# Fitting a minibinder around two hydrophobic loop residues

This site on a DUF2513 domain-containing protein from Pseudomonas poses a mixed chemical problem. A phenylalanine and a leucine sit on separate loops, amid charged side chains and polar backbone. A binder has to cover the greasy groups while giving the polar ones partners or access to water.

Target sequence: MSQTNIERFDEVAAKVLTALYERFPQPIGLDPNIVGMLNEHPEQNSLGERIFSDDWMELDRFIHWTAKWLAEEGYLSERKGTFSSNFTLSATGFKSMKHVNQPEIGSETLGEKIKNASTEGASAVTSKLMDQFLTIGATVLTKTMGLD

Starting minibinder, 67 residues: MSEKEEEFIVDAASWAYERGKYLEFARLAKKLVNNADPEKAEYYREPAEELLSEINPELVEIFEKLN

Backbone model:
């Protein structure tokens, strides 16, 4: 039984967003260890190289595709050096993560809901929350660009 | 080398470095030094040498000898 790319995107994006939210505003690099999906610490060879598993490397690539898309769409800020890429939540992404649906009865942010659902492996809930994240972010972007 | 090709190689080199694949990084960075616009050669060479020297000076020697 295999996961669709959209289902995988929701799972990975939730982990990425949670890692960035918890470390906001620090720019961080992203990999399977940092987002808490696969933890590998291979020994270094005599030149200092590390050999990660194929699964780790494949997930790492999907994490980078996910982060790059989120950045292109304005939810993350990418901090580039010549050969490096770190990320933070953009103003849009942070505002979406800080959103509270019904502030009169509770203060739980969307970011807290995403973290909890992702940690518990509640895939359907995580997917709904990711839809909310993207929808709220689109609204924030429209106001930020002065198009409303 | 086109700008799209250059960007692809920069991304691939960055991924190799961040994942501890330093020989692959050295090869990709040398490709940029040799094939990007001449005015960009130092822009790629200097950071590549700095990054490799922090890992193992032998990697800098390998990088310098690559074609």
């Amino acid at each position: 039984m295999s996961q669709t790319n959209i289902e995988r995107f929701d799972e990975v994006a939730a982990k990425v967003l949670t890692a960035l939210y918890e470390r906001f505003p620090q720019p961080i690099g992203l990999d399977p260890n940092i987002v808490g999906m696969l933890n590998e610490h291979p020994e270094q060879n005599s030149l200092g190289e590390r050999i990660f598993s194929d699964d780790w490397m494949e997930l790492d690539r999907f994490i980078h595709w996910t982060a790059k898309w989120l950045a292109e769409e304005g939810y993350l800020s990418e901090r580039k050096g010549t050969f490096s890429s770190n990320f933070t939540l953009s103003a849009t992404g942070f505002k979406s993560m800080k959103h509270v649906n019904q502030p009169e009865i509770g203060s739980e942010t969307l970011g807290e809901k995403i973290k909890n659902a992702s940690t518990e492996g509640a895939s359907a809930v995580t997917s709904k929350l990711m839809d909310q994240f993207l929808t709220i972010g689109a609204t924030v972007l429209t106001k930020t660009m002065g198009l409303d | 080398m086109s700008e799209k090709e250059e960007e692809f190689i920069v991304d691939a080199a960055s991924w190799a470095y961040e994942r501890g694949k330093y020989l692959e990084f050295a090869r990709l960075a040398k490709k940029l030094v040799n094939n990007a616009d001449p005015e960009k050669a130092e822009y790629y060479r200097e950071p590549a040498e700095e990054l490799l020297s922090e890992i193992n000076p032998e990697l800098v020697e390998i990088f310098e000898k690559l074609n």

Every structure and outcome here is computed, and none is measured.

At the start, binder helices 1, 2 and 3 surround target Phe83, while helices 2 and 4 meet target Leu47. Binder Gly20, Tyr22 and Leu23 use their backbones to hydrogen-bond with target Glu49 and Arg50, and binder Arg19 forms a salt bridge with target Asp60. Each design is made from, and compared with, the best so far, called the reference.

## 1. L59V

L59V, in helix 4, makes predicted binding much weaker. Binder Leu59 rests against target Leu47, and with valine the complex cannot be modelled reliably. Valine is shorter and less comfortable in a helix, so it may both lose reach and unsettle its neighbours. The starting design remains the reference.

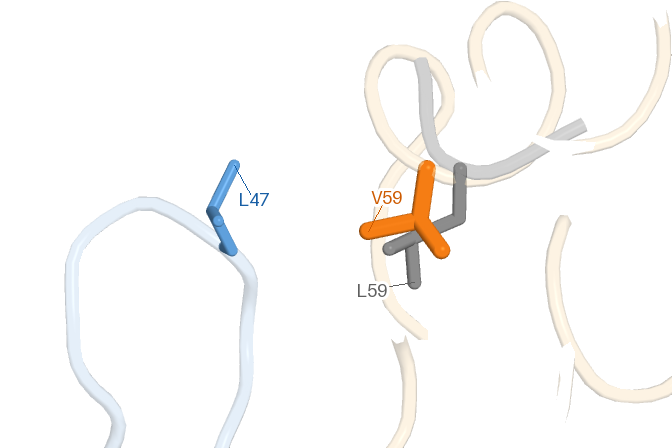
L59V beside target Leu47, with the old side chain in gray, the new one in orange and the target in blue. Dashes in these pictures mark polar contacts in a single prediction; some don't hold up in repeat predictions, and the text doesn't count them.

## 2. N56F

With N56F, in the loop before helix 4, predicted affinity decreases sharply. Binder Asn56 touches target Leu47 and hydrogen-bonds to the backbone of target Ser46. A phenyl ring cannot make that bond and needs more room, which may be why no dependable binding geometry emerges. Asn56 stays.

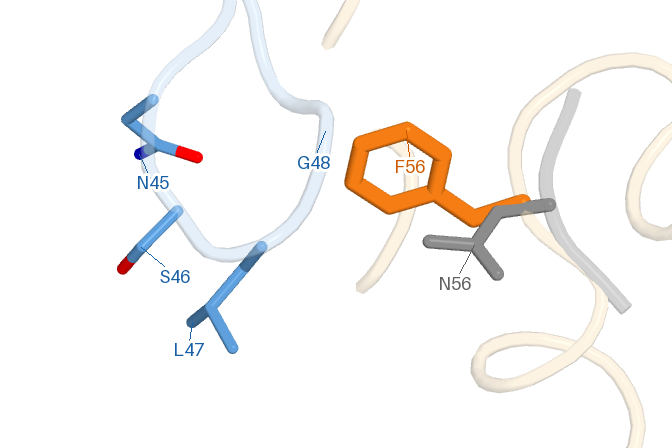
N56F near the target stretch from Asn45 to Gly48.

## 3. Y44I

Y44I, in helix 3, leaves predicted binding about the same. Binder Tyr44 lies against target Thr82 and Phe83, whereas isoleucine only grazes Phe83. Binder Ser14, Leu32 and Tyr43 also lose contacts with that loop. Meanwhile binder Asp11 gains salt bridges to target Lys68 and Lys80, though it nears the like-charged target Glu78. Gains and losses plausibly cancel, and the mutation is not kept.

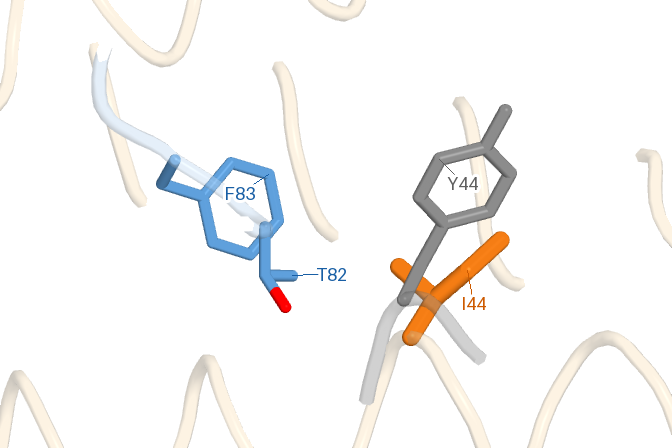
Y44I with target Thr82 and Phe83.

## 4. A48V

The modelled interaction is essentially unchanged by A48V in helix 3. Valine reaches target Phe83, which binder Ala48 hardly meets, and binder Asp11 and Trp15 gain polar contacts. However, binder Ser14 loses its hydrogen bond, and binder Arg19 and Tyr43 lose packing. The added bulk seems only to redistribute contacts, and the reference stands.

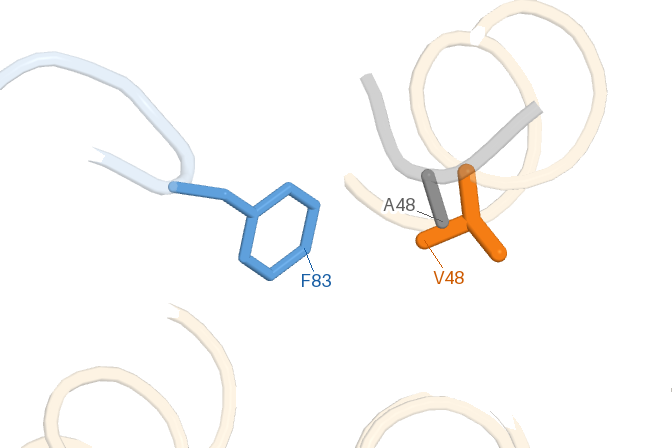
A48V next to target Phe83.

## 5. S14E

S14E, in helix 1, is expected to enhance affinity. Binder Ser14 touches target Phe83 and hydrogen-bonds to its backbone. Glutamate gives up that bond but lies along target Phe83 and Ser84, bonding to both the backbone and side chain of target Ser85. Its longer reach to this polar strand probably explains the gain. This design becomes the reference.

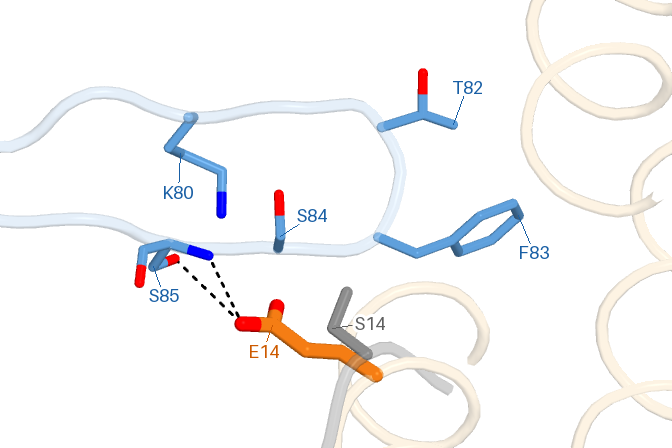
S14E among target Lys80, Thr82, Phe83, Ser84 and Ser85.

## 6. P47G

Predicted binding is far weaker after P47G in helix 3. The ring of binder Pro47 presses on target Thr82 and Phe83, while glycine scarcely reaches either. Binder Tyr43 gains a hydrogen bond to target Thr82, but this apparently cannot replace proline's nonpolar surface and rigidity. Pro47 is retained.

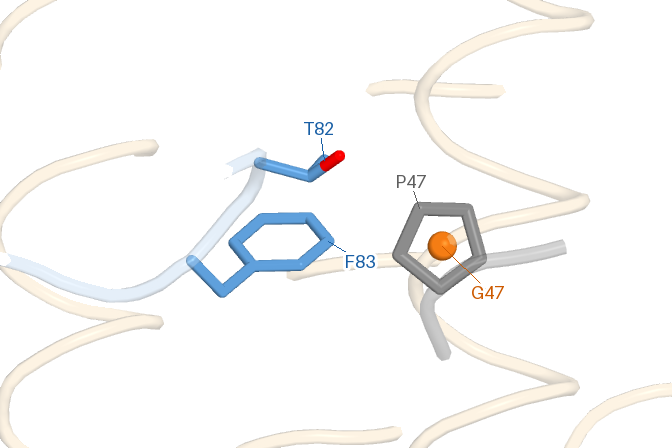
P47G facing target Thr82 and Phe83.

## 7. L59S

L59S greatly decreases predicted affinity. A small polar side chain replaces the helix 4 leucine that meets target Leu47, and the binder finds no convincing placement. Together with the valine result, this suggests that the position needs a hydrophobic group of leucine's reach. The reference is unchanged.

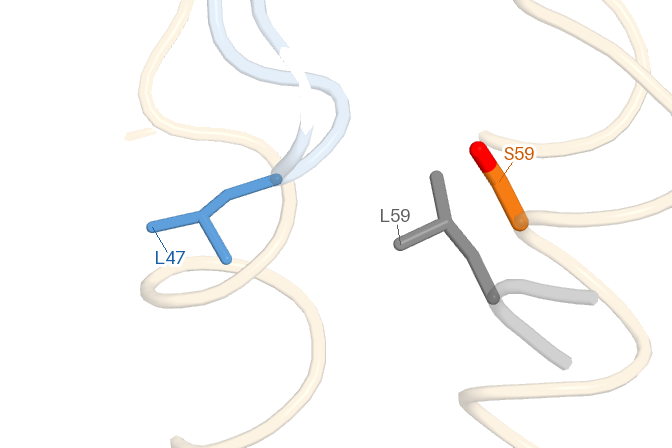
L59S opposite target Leu47.

## 8. V10N

The modelled interaction gets much weaker with V10N in helix 1. Binder Val10 only skims target Thr82 and Phe83, yet the mutant yields no trustworthy complex. Direct contacts do not explain this, although asparagine's polarity might disturb the binder's own packing. Val10 stays.

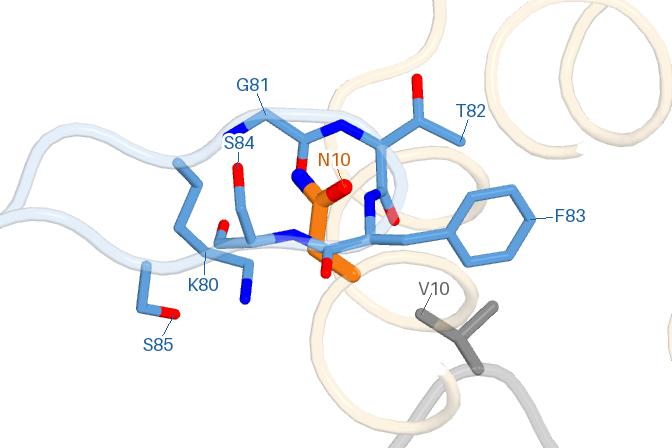
V10N laid onto the reference pose, with target Lys80 through Ser85.

## 9. R19Y and N56K

Together, R19Y and N56K are expected to reduce affinity severely. In the reference, Arg19 of binder helix 1 contacts target Met57, and binder Asn56 engages target Ser46 and Leu47. The mutant's placement is uncertain. Losing Asn56 may matter, as in design 2, but the two effects cannot be separated. Neither mutation is kept.

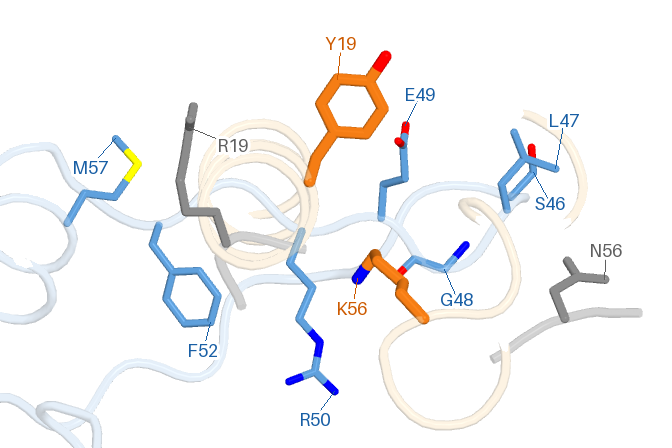
R19Y and N56K superimposed on the reference pose, with target Ser46 through Arg50, Phe52 and Met57.

## 10. Y43E and E58K

Y43E in helix 3 and E58K in helix 4 make predicted binding weaker. Binder Tyr43 leans on target Thr82, which glutamate barely reaches, while binder position 58 contacts target Leu47 with either side chain. Lost aromatic packing is a plausible cause, though either charge change could contribute. Both mutations are dropped.

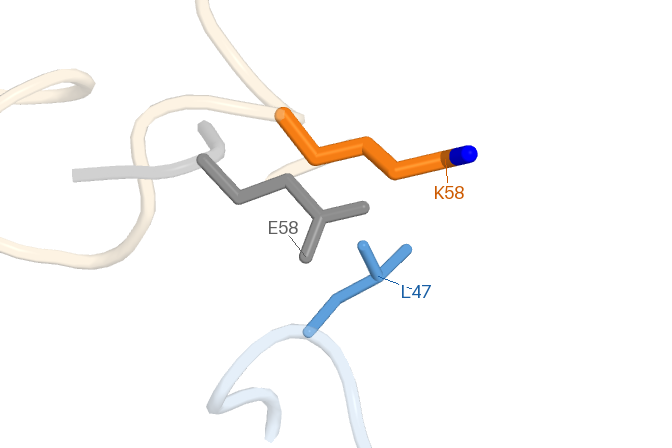
E58K alongside target Leu47.

## 11. E14T and W15Y

Predicted affinity increases with E14T and W15Y, both in helix 1. Binder Thr14 keeps the packing against target Phe83 and Ser84 but lacks glutamate's bonds to Ser85. Binder Tyr15 contacts target Arg61, as tryptophan does, and adds packing and a hydrogen bond with target Asp60, a natural partner for a hydroxyl.

Elsewhere, binder Glu18 bonds to the backbone of target Ser85 and no longer sits near the like charge of target Asp60. Binder Asp11 pairs with target Lys80, and binder Arg19 bonds to the backbone of target Leu30. Better polar matching along the helix may explain the gain, though neither mutation can be credited alone. Both enter the new reference.

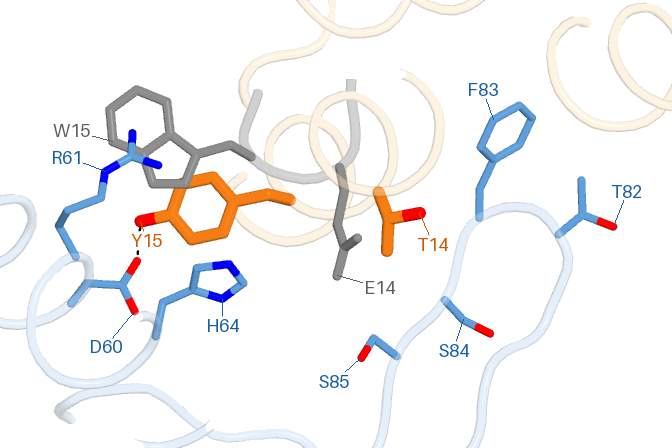
E14T and W15Y with target Asp60, Arg61, His64 and Thr82 through Ser85.

## 12. K21P

K21P, in the loop after helix 1, leaves the modelled interaction far weaker. Binder Lys21 hydrogen-bonds to the backbone of target Arg50, whereas proline merely brushes that loop. Binder Tyr15 also loses target Asp60, and binder Ile62 loses target Leu47, suggesting that proline's restricted backbone shifts the wider fit. Lys21 is retained.

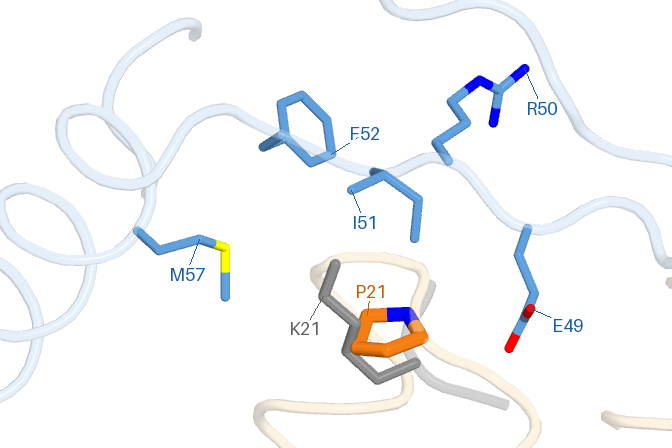
K21P near target Glu49 through Phe52 and Met57.

## 13. L23K and F25V

Predicted binding is much weaker with L23K and F25V in helix 2. Lysine preserves the contacts of binder Leu23 with target Leu47 and Glu49. Valine loses the contact of binder Phe25 with target Phe83, and binder Ala13 and Leu32 also leave that ring, although binder Tyr17 now meets it. This points to a disrupted pocket without clearing L23K. The reference stands.

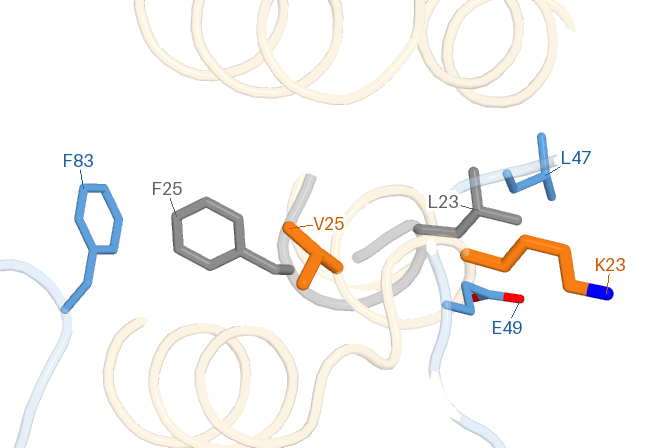
L23K and F25V with target Leu47, Glu49 and Phe83.

## 14. E7D and Y44V

E7D in helix 1, combined with Y44V, is expected to reduce affinity. Binder Glu7 is at the fringe of target Lys80, and aspartate makes no lasting contact. Binder Val44 keeps target Phe83 but loses Thr82, and binder Lys21, Tyr43 and Pro47 also shed contacts. Thinner coverage of the target loop may contribute, but isolating a cause is impossible, and isoleucine is tolerated here in design 3. Neither mutation carries forward.

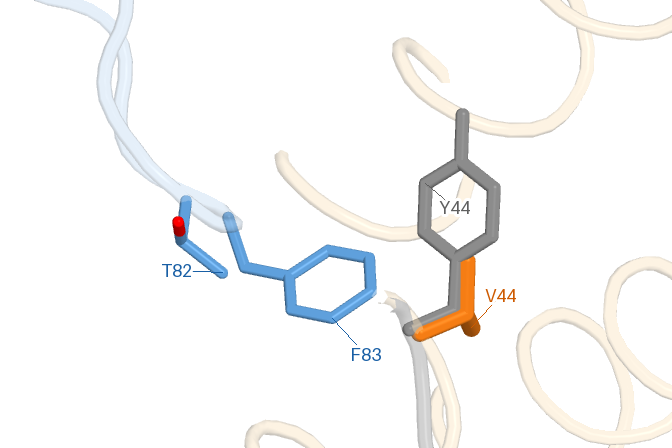
Y44V beside target Thr82 and Phe83.

## 15. F25V

F25V alone decreases predicted affinity steeply. Binder positions 25 and 32 again lose target Phe83, and binder Tyr17 again gains it without restoring the interaction. This mutation is therefore enough to produce a large loss like that of design 13. Valine is probably too small to form the pocket wall that an aromatic ring supplies. Phe25 stays.

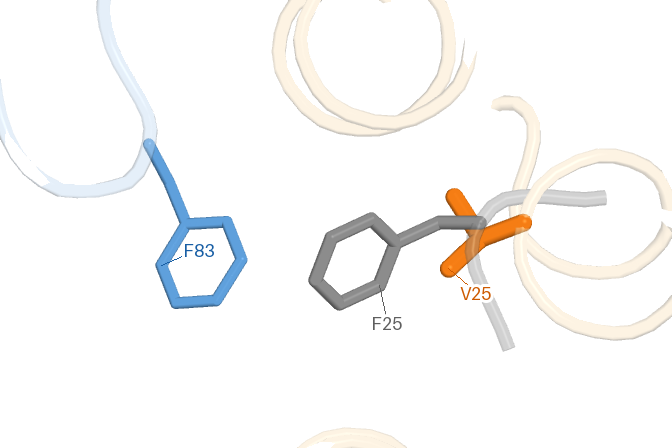
F25V facing target Phe83.

## 16. E7Q and L23N

With E7Q and L23N, the modelled interaction gets weaker. Binder position 7 remains marginal to target Lys80. Binder Asn23 keeps leucine's contacts with target Glu49 and adds a hydrogen bond there, but loses target Leu47, while binder Lys21 loses its bond to target Arg50. The new polar contact seems a poor trade for hydrophobic cover, though E7Q may share responsibility. Both are discarded.

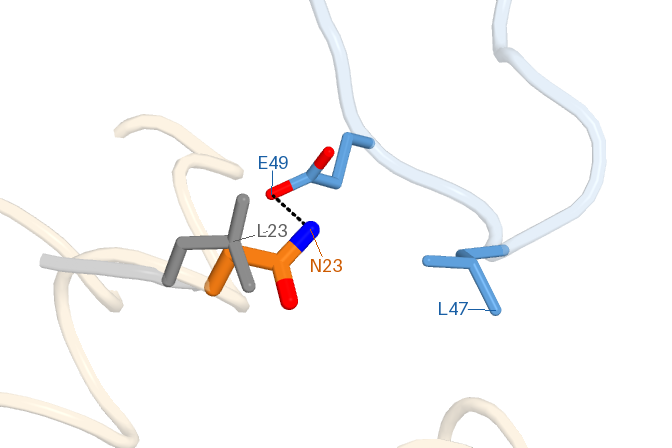
L23N with target Leu47 and Glu49.

## 17. V10Y and Y22H

V10Y in helix 1 and Y22H in helix 2 make predicted binding far weaker. Unlike valine, binder Tyr10 packs against target Phe83 and bonds to the backbone of target Gly81 and Phe83. Binder His22 gains a bond to the backbone of target Gly48 but loses tyrosine's packing on Gly48 and Glu49. Binder Tyr43, Tyr44 and Ile62 lose packing too. Whichever mutation dominates, the added bonds apparently fail to compensate, and the reference holds.

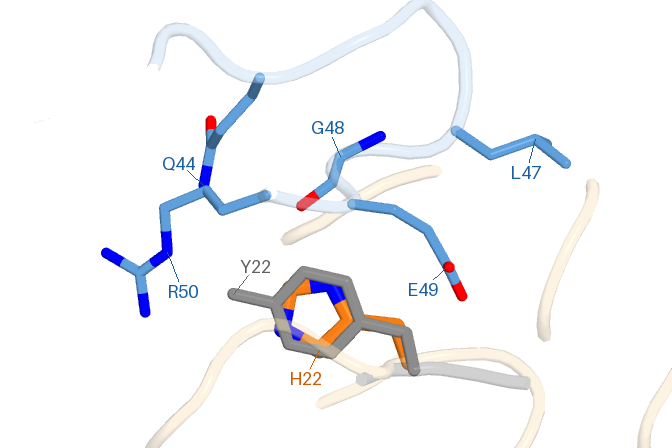
Y22H among target Gln44 and Leu47 through Arg50.

## 18. Y15F and S53P

Predicted affinity decreases with Y15F and S53P. Without its hydroxyl, binder residue 15 leaves target Asp60 and Arg61 for His64, consistent with a useful tyrosine hydrogen bond. Binder position 53 has no persistent target contact in either form, but proline could distort helix 3, so the cause remains ambiguous. Neither mutation is adopted.

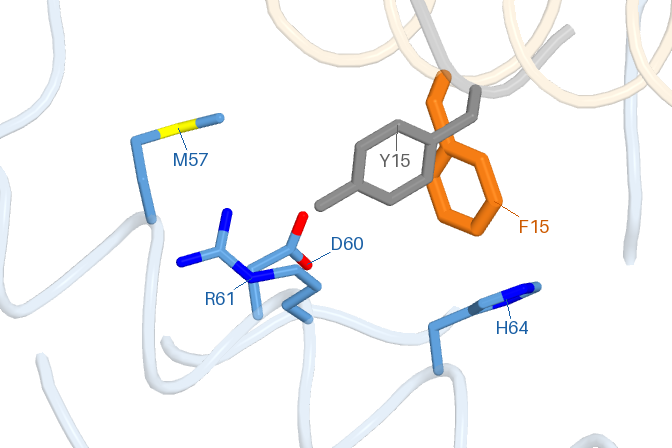
Y15F near target Met57, Asp60, Arg61 and His64.

## 19. T14P and F25D

T14P with F25D is expected to reduce affinity greatly. Binder Thr14 and Phe25 both contact target Phe83, and no reliable complex is obtained once they are replaced. Proline may kink helix 1, and aspartate would put a charge in a hydrophobic pocket. Either could suffice, and both are rejected.

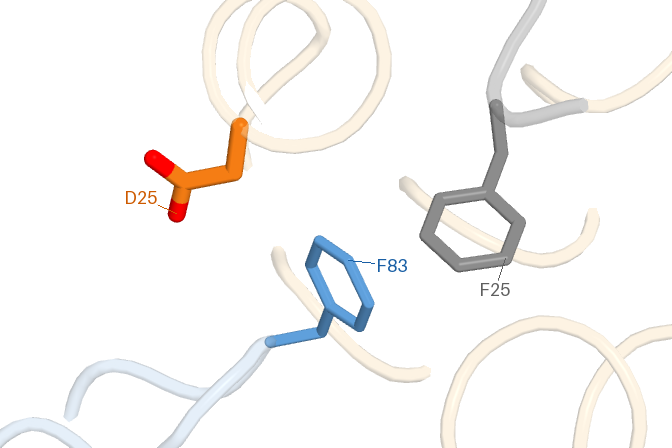
F25D laid onto the reference pose, beside target Phe83.

## The resulting binder

Design 11 is the best overall, with a confidently modelled interface and much stronger predicted binding than the start. Its net mutations are S14T, reached through glutamate, and W15Y.

Final sequence: MSEKEEEFIVDAATYAYERGKYLEFARLAKKLVNNADPEKAEYYREPAEELLSEINPELVEIFEKLN

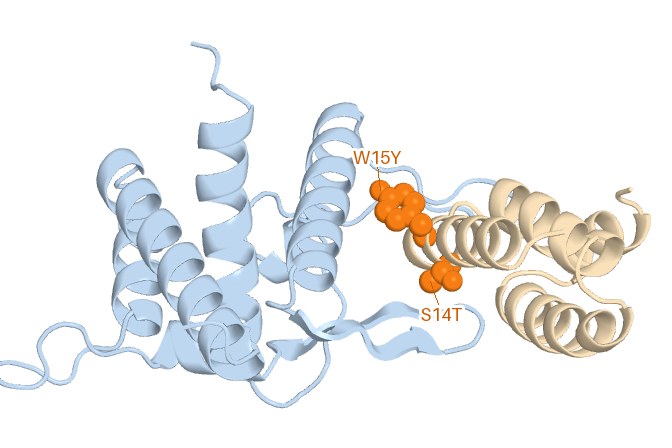
The final complex, with the target in pale blue, the binder in pale orange and the S14T and W15Y side chains as orange spheres.

## What this target wants from a binder

The predictions favor a close hydrophobic enclosure for target Phe83. Binder Phe25 and Pro47 have the clearest support, with Ala13, Leu32, Tyr44 and Leu51 completing the pocket. Y44I and A48V are tolerated in the starting design but bring no predicted gain.

Around target Leu47, they favor leucine at binder position 59 and probably at 23, with a compact hydrogen-bonding asparagine at 56. Binder Gly20 through Leu23 supply the hydrogen bonds to target Glu49 and Arg50.

Along binder helix 1, the favored chemistry is more polar. Thr14 lies against target Phe83 and Ser84, Tyr15 and Arg19 both engage target Asp60, and the acidic Asp11 and Glu18 reach target Lys80 and Ser85 respectively.

The predictions argue against shrinking binder residues 25, 47 or 59, and against proline at 21, asparagine at 10 or phenylalanine at 56. They favor new hydrogen bonds when the packing around both target loops is preserved.